Our target is a YolD-like family protein from Flavobacteriaceae, or possibly one domain of it. The site runs along a helix that mixes hydrophobic side chains with charged and polar ones, and extends onto nearby loops and strands.

Here is the target: MTTTFKPIEKEAIADLIFPVTDVLTDKHEILQRKQDLERAMVIGNTEHVKIEIFFEDDKEQYVTNTTVWAVTPEHIVLKKGVTIPIKRIYRII

And here is the starting design, a helical minibinder of 89 residues: SEEEELIAKYAREISSASSEKALRRILIRFAREAARREGIEADFSDEELEEILRRAIRRLRKRAKGMSFLEFLRELAKEVVEEARRALQ

Co-folded model of the target and the binder:
């Protein structure tokens, strides 16, 4: 990953437009992404650790530093009902 | 095995949790069951189990990268047991 991800505050994420396509193509990476997000949810709800979430809307690549509160089949849930479609997430750190 | 079924049960419950409060309750129950399965007789309060979970997560997160979620929960149960034993010393 050599592209610079633009920092974004979670409050601005609600204004983004997300395509339905997956930014990942490798099946192993797709499975690991979901498992990473589930782990992050447990860790975040227990120790309130923020993580970096790398994702892409229809125009730009972003990074946000926050806690994952929930993981649904299709989205992660951040504070105040802010969501990111899982298919738009490259990775978390 | 019984351990694998317990881990799978809690993985499903955690993945279905729709709120912070629901997840908290599930994790507390998970910790209580993990400790009881290992013969720890102490009757920990919810607050004590939350602290045990916090300490267990702090230790586990240092080495959790790349784990599957089932592996993560299996390791979390082990760390919870160790922290519960330390709380009794």
């Amino acid at each position: 990953m050599t592209t610079t991800f633009k920092p974004i505050e979670k409050e601005a994420i609600a204004d983004l437009i997300f395509p339905v396509t997956d930014v990942l193509t490798d099946k192993h990476e797709i499975l690991q992404r979901k498992q990473d997000l589930e782990r992050a949810m447990v860790i975040g709800n227990t120790e309130h650790v923020k993580i970096e979430i790398f994702f892409e809307d229809d125009k730009e690549q972003y990074v946000t530093n926050t806690t994952v509160w929930a993981v649904t089949p299709e989205h992660i849930v951040l504070k105040k009902g802010v969501t990111i479609p899982i298919k738009r997430i490259y990775r978390i750190i | 095995s019984e351990e694998e079924e317990l881990i799978a049960k809690y993985a499903r419950e955690i993945s279905s949790a729709s709120s912070e409060k629901a997840l908290r309750r599930i994790l507390i129950r998970f910790a209580r069951e993990a400790a009881r399965r290992e013969g720890i007789e102490a009757d920990f309060s919810d607050e004590e189990l939350e602290e045990i979970l916090r300490r267990a997560i702090r230790r586990l997160r240092k080495r959790a990268k790349g784990m599957s979620f089932l592996e993560f929960l299996r390791e979390l149960a082990k760390e919870v047991v160790e922290e519960a034993r330390r709380a009794l010393q």

Every structure and outcome that follows was predicted by a model, and none was checked in the laboratory. Each variant was made from the best design so far, which we will call the parent, and compared with it.

## Variant 1

We began with M67D and F69Q. The binder's loop residue Met67 made backbone hydrogen bonds to target Gln32 and Arg39. Its Phe69, in helix 4, made one to Gln35 and lay against Glu38, Arg39 and Val42. Computed binding fell sharply, and no reliable pose emerged. Losing the ring's broad surface may have hurt, though the new aspartate could share the blame.

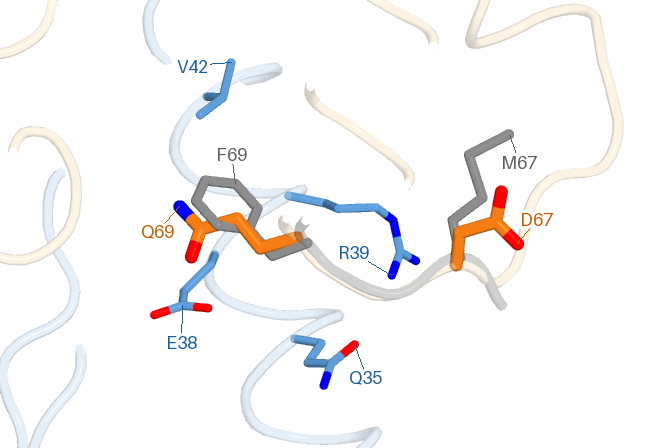
F69Q and M67D on the parent's pose, with old side chains gray, new ones orange, and target Gln35, Glu38, Arg39 and Val42 blue. Only one of the repeated predictions is pictured each time, with dashes for its possible hydrogen bonds; the text follows the consensus of the predictions, so the two can differ.

## Variant 2

Next came L27N and F72D. Binder Leu27, in helix 2, touched target Val42, while Phe72, in helix 4, covered target Arg39, Val42 and Ile43. The calculation strongly disfavored the pair and could not place the binder confidently. Polar groups were probably poor partners for valine and isoleucine.

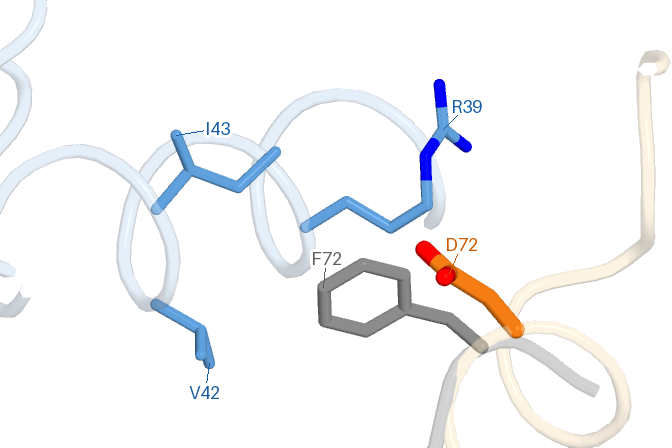
F72D on the parent's pose, beside target Arg39, Val42 and Ile43.

## Variant 3

F72Y added a hydroxyl to that same ring, and L76I changed a helix 4 residue with no lasting target contact. This variant underperformed badly in silico, leaving no dependable pose. Perhaps the hydroxyl was hard to bury, or isoleucine disturbed the binder's own packing.

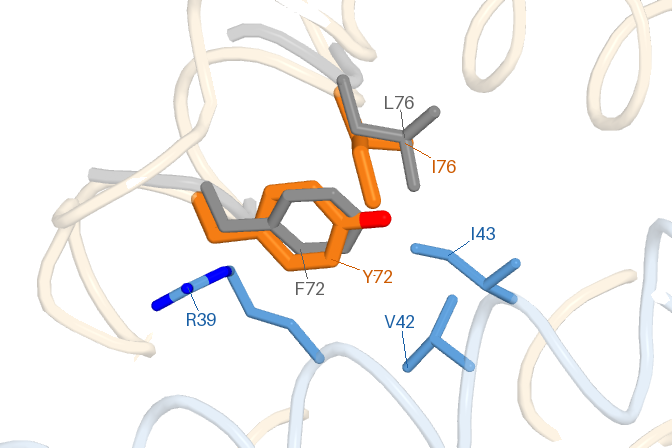
F72Y and L76I with target Arg39, Val42 and Ile43.

## Variant 4

L23M changed a helix 2 contact with target Asn45, and I57F a helix 3 contact with target Ile43, Thr46 and Glu47. Computed binding dropped steeply. The pose was uncertain, but crowding by the larger ring is one plausible cause.

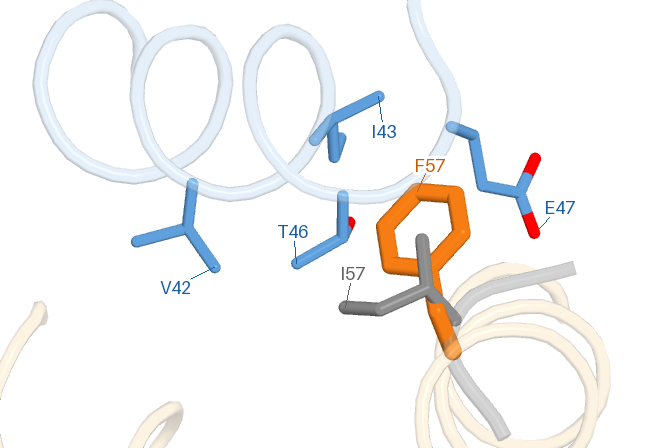
I57F with target Val42, Ile43, Thr46 and Glu47.

## Variant 5

I57L reshaped the same isoleucine, while S15A replaced a helix 1 serine that hydrogen-bonded to target Glu38. The pair was disfavored by the calculation. Ala15 only grazed target Val71, Leu57 traded target Ile43 for Val42, and binder Arg58 stopped packing against target Glu47. Either the missing hydrogen bond or the shifted packing could explain it.

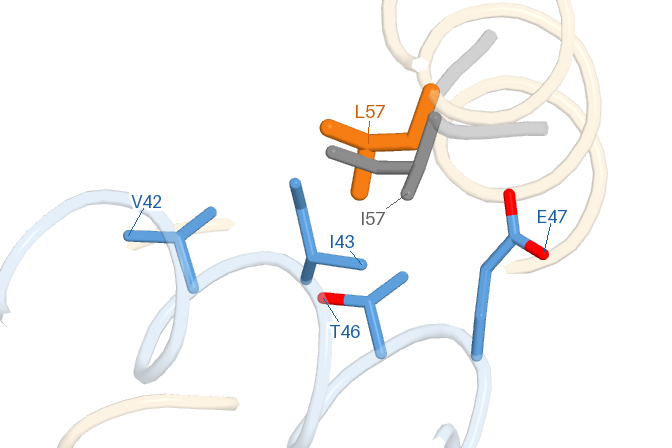
I57L beside target Val42, Ile43, Thr46 and Glu47.

## Variant 6

R58D reversed the charge of a helix 3 arginine salt-bridged to target Glu47, and F72V shrank the side chain over target Arg39, Val42 and Ile43. Computed binding went far down, with no trustworthy pose. Charge repulsion and lost hydrophobic cover may both have contributed.

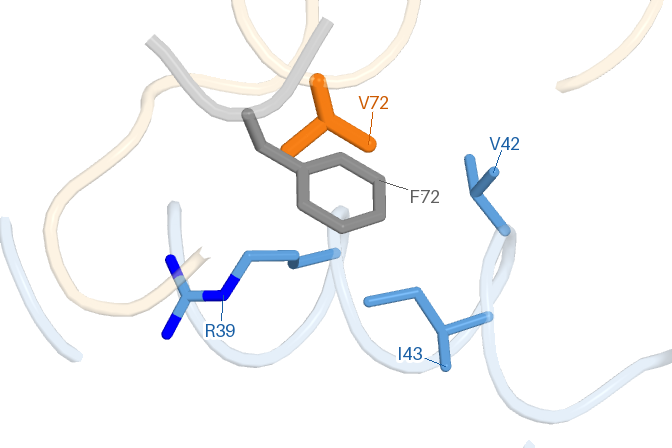
F72V with target Arg39, Val42 and Ile43.

## Variant 7

Y10F altered a helix 1 residue without a steady target partner, and M67L the loop residue whose backbone bonded to target Gln32 and Arg39. The variant underperformed in silico. Leu67 kept both bonds and Phe10 stayed uninvolved, but binder Gly66 lost its bond to target Gln32, suggesting a subtle shift in the loop.

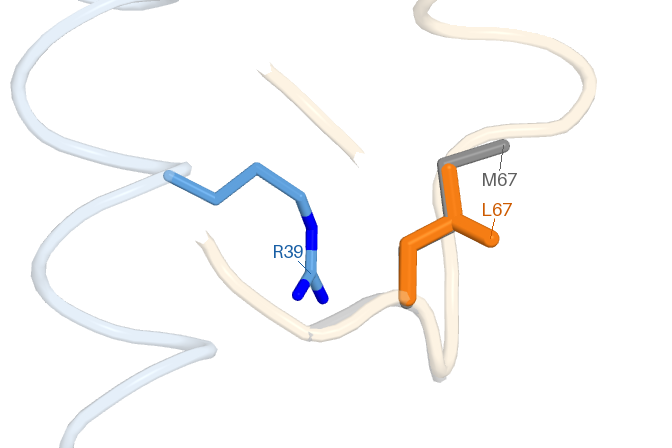
M67L beside target Arg39.

## Variant 8

With S15W and I57H, rings replaced the serine bonded to target Glu38 and the isoleucine against target Ile43, Thr46 and Glu47. The calculation heavily disfavored them. No convincing pose remained, possibly because one or both positions lacked room.

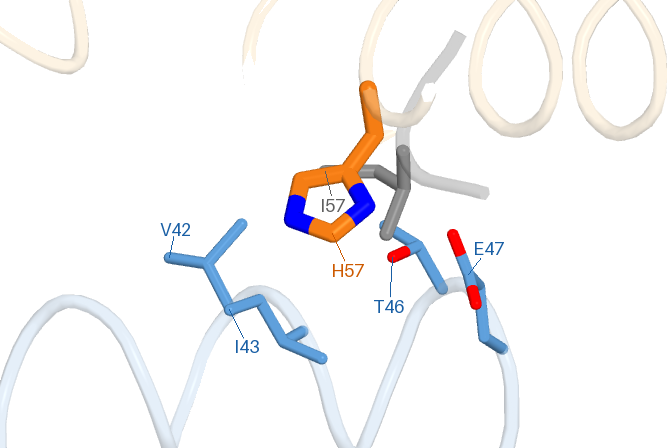
I57H with target Val42, Ile43, Thr46 and Glu47.

## Variant 9

R61M replaced a helix 3 arginine resting on target Ile43 and Val49, and F72L the ring over target Arg39, Val42 and Ile43. Computed binding plunged, and the binder could not be reliably placed. Hydrophobic character alone was apparently not enough.

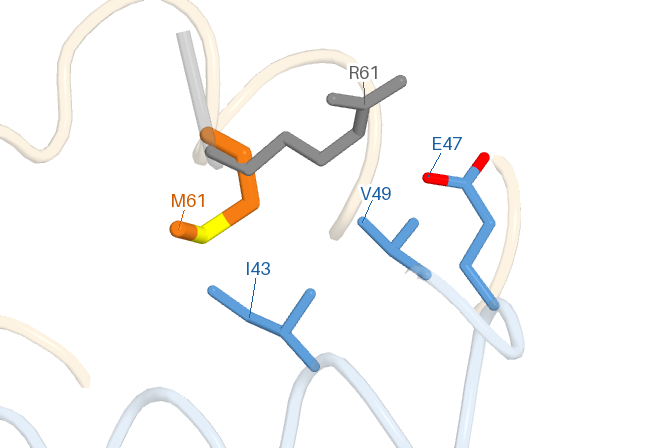
R61M on the parent's pose, with target Ile43, Glu47 and Val49.

## Variant 10

R58K changed the salt-bridge partner of target Glu47, and G66Q the loop glycine whose backbone bonded to target Gln32. Computed binding went down. Lys58 touched Glu47 without the bridge, Gln66 merely brushed target Gln32 and Arg39, and binder Met67 also lost its bond to Gln32. Arginine's reach and glycine's flexibility may each have mattered.

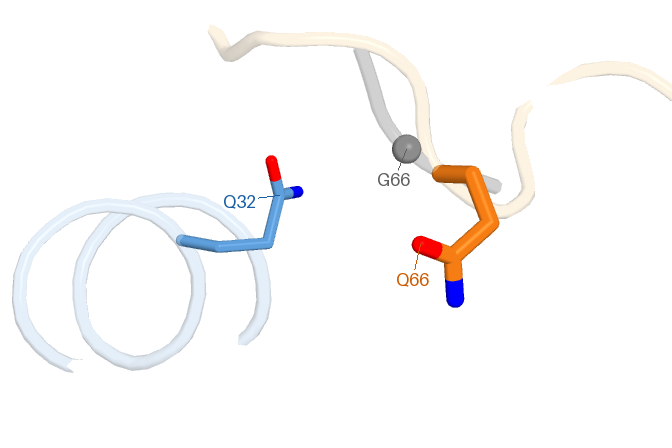
G66Q beside target Gln32.

## Variant 11

S15T added a methyl group to the serine bonded to target Glu38, and S19G changed a loop residue with no stable target contact. The calculation favored this variant, and it became the parent. Thr15 packed against Glu38 in place of the hydrogen bond, while Gly19 gained no steady partner. A little extra surface or a freer loop could have helped.

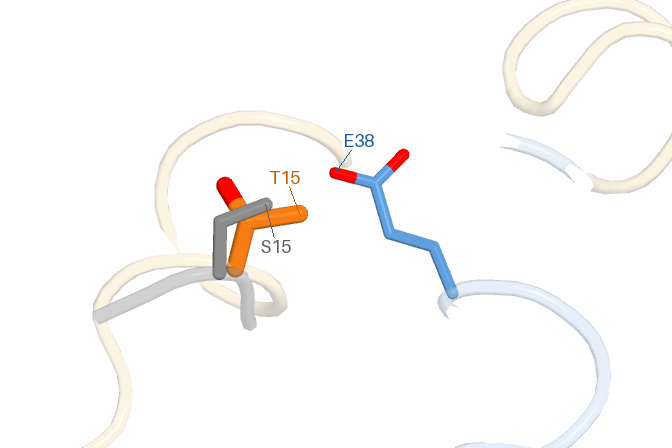
S15T beside target Glu38.

## Variant 12

Then came E20L and R54H. Binder Glu20, in helix 2, skimmed target Asn45 and Trp69, and Arg54, in helix 3, leaned on target Glu47. The pair underperformed in silico. Yet Leu20 settled against Asn45 and Trp69, and His54 added a hydrogen bond to Glu47, so the contacts do not explain the result.

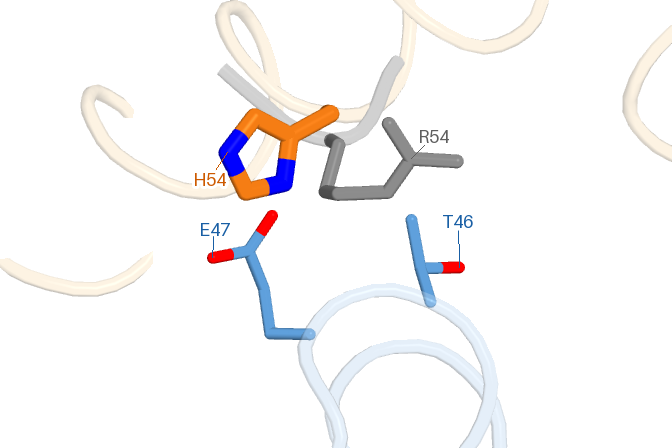
R54H with target Thr46 and Glu47.

## Variant 13

L23V shortened the leucine on target Asn45, and I57V the isoleucine on target Ile43, Thr46 and Glu47. Computed binding went up, and both edits were carried forward. Val23 reached target Met41 as well as Asn45, while Val57 kept Ile43 and Thr46.

Binder Ile14 now met target Met41, and binder Arg24 packed against target Asn45 and bonded to its backbone, although the binder's Gly66 and Met67 let go of target Gln32. The smaller side chains may have let helices 1 and 2 sit closer to the target.

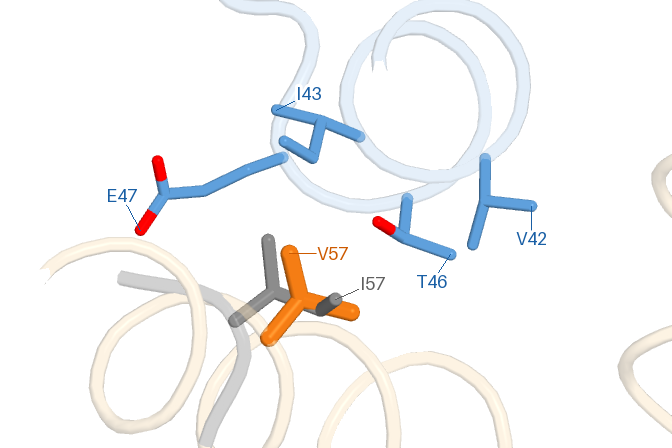
I57V with target Val42, Ile43, Thr46 and Glu47.

## Variant 14

V57M lengthened the valine on target Ile43 and Thr46, and F69G removed the ring that lay across target Glu38, Arg39 and Val42. In silico, the variant greatly underperformed and found no secure pose. Methionine may have crowded the interface, while glycine probably cost both packing and helix stability.

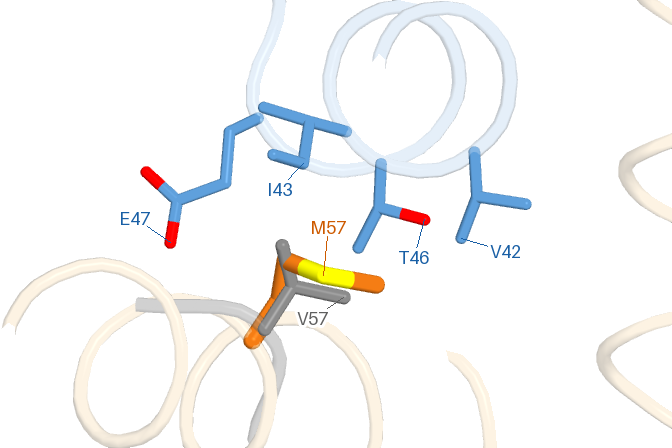
V57M beside target Val42, Ile43, Thr46 and Glu47.

## Variant 15

R58N replaced the arginine paired with target Glu47, and F72D the ring now resting on target Arg39 and Val42. This combination was strongly disfavored by the calculation. The binder moved: Asp72 hydrogen-bonded to target Thr72, Glu74 and His75 and touched Pro73, while Asn58 scarcely reached target Glu38. Those new bonds apparently could not replace the original interface.

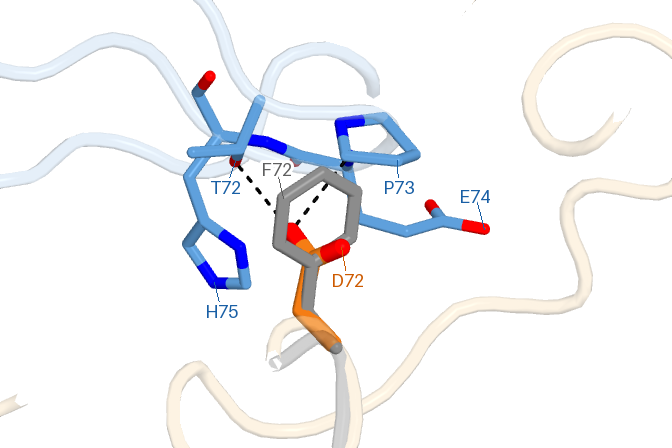
F72D with the parent laid onto the variant's pose, beside target Thr72, Pro73, Glu74 and His75.

## Variant 16

F72D again replaced the ring on target Arg39 and Val42, this time with V23F at the contact with target Met41 and Asn45. Computed binding fell a long way, leaving the pose unresolved. A ring at binder position 23 did not make up for the one removed, and may itself have been too bulky.

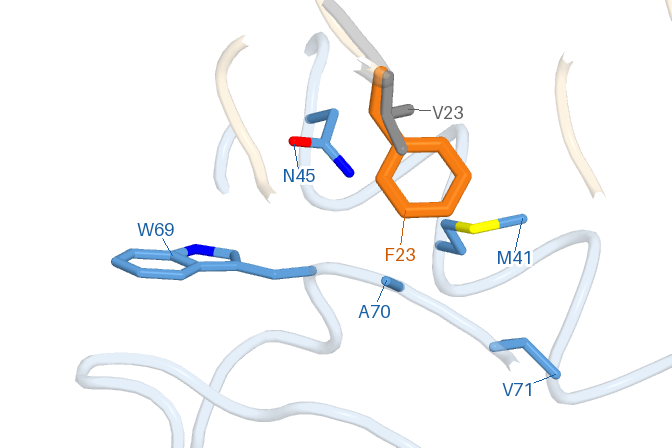
V23F on the parent's pose, with target Met41, Asn45, Trp69, Ala70 and Val71.

## Variant 17

G19R changed the loop glycine that now grazed target Trp69 and Ala70, and A64L a helix 3 alanine whose backbone bonded to target Arg39. The variant underperformed by a wide margin in silico. Arg19 hardly touched Ala70, and Leu64 lost the bond, only brushing target Ile43. Binder Val57 regained target Glu47, but binder Arg61 lost it, and binder Arg24 left target Asn45. Added bulk may have unseated the helices.

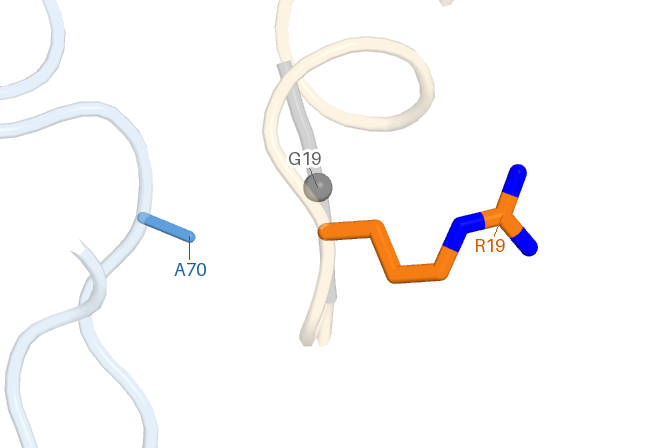
G19R beside target Ala70.

## Variant 18

E20R reversed the charge of a residue now lying against target Trp69, and S68P changed a loop serine in faint contact with target Gln35. This variant outperformed the parent in silico and took its place. Both residues kept their partners, while binder Gly66 recovered its bond to target Gln32 and binder Arg61 stopped packing against target Glu47. Arginine may suit the electron-rich tryptophan ring, or proline may have steadied the loop.

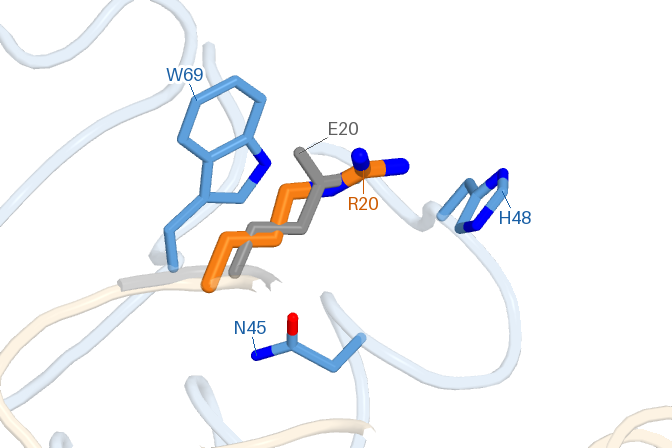
E20R with target Asn45, His48 and Trp69.

## Variant 19

I14Y enlarged the helix 1 residue on target Met41, and F72S replaced the ring on target Arg39 and Val42. Computed binding declined sharply. Tyr14 kept Met41, but Ser72 held only Arg39. Binder Thr15 lost target Glu38, though binder Phe69 gained packing with target Gln35. Reduced cover of Val42 was a likely contributor.

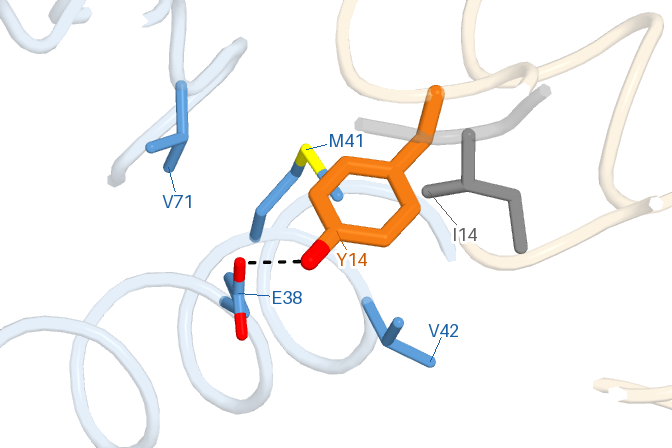
I14Y with target Glu38, Met41, Val42 and Val71.

## What the predictions favor

The best design was variant 18, which carried S15T, S19G, E20R, L23V, I57V and S68P and far outperformed the start in silico.

Here is its sequence: SEEEELIAKYAREITSASGRKAVRRILIRFAREAARREGIEADFSDEELEEILRRAVRRLRKRAKGMPFLEFLRELAKEVVEEARRALQ

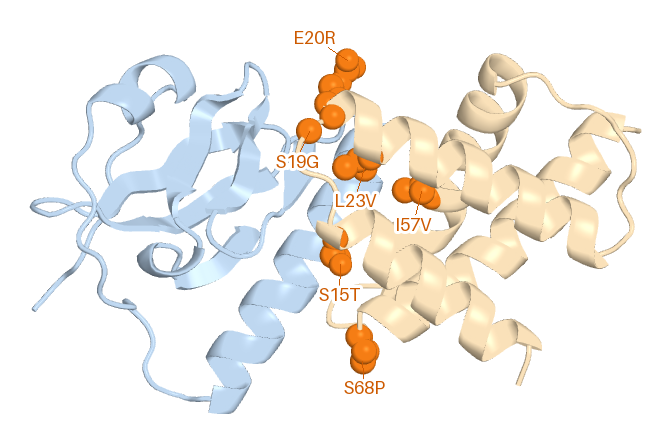
The final complex, with the target pale blue, the binder pale orange, and side chains that differ from the start as orange spheres.

So what does this target want? The edits came in pairs, so lessons about single positions remain inferences. The predictions favor hydrophobic cover for target Val42, supplied by binder Leu27, Phe69 and Phe72, with both rings also lying against target Arg39. Every variant that replaced either phenylalanine was strongly disfavored, even when tyrosine or leucine stood at position 72.

Around that center, they favor compact, branched binder residues: Thr15 against target Glu38, Ile14 against Met41, Val23 against Met41, Asn45 and Ala70, and Val57 against Ile43, Thr46 and Glu47.

At the edges, they favor arginines. In the final model, binder Arg20 met target Trp69 and binder Arg24 met target Asn45. The binder's Arg54, Arg58 and Arg61 gathered around target Glu47, with Arg61 now providing the salt bridge. Backbone hydrogen bonds from binder Ala64 and Met67 to target Arg39, and from binder Gly66 to target Gln32, completed the interface, with proline accepted at binder position 68.

The predictions argue against small or polar replacements for the binder's central rings, extra bulk at its positions 15, 23 and 57, giving up its Arg58, and changes to the residues that make those backbone bonds.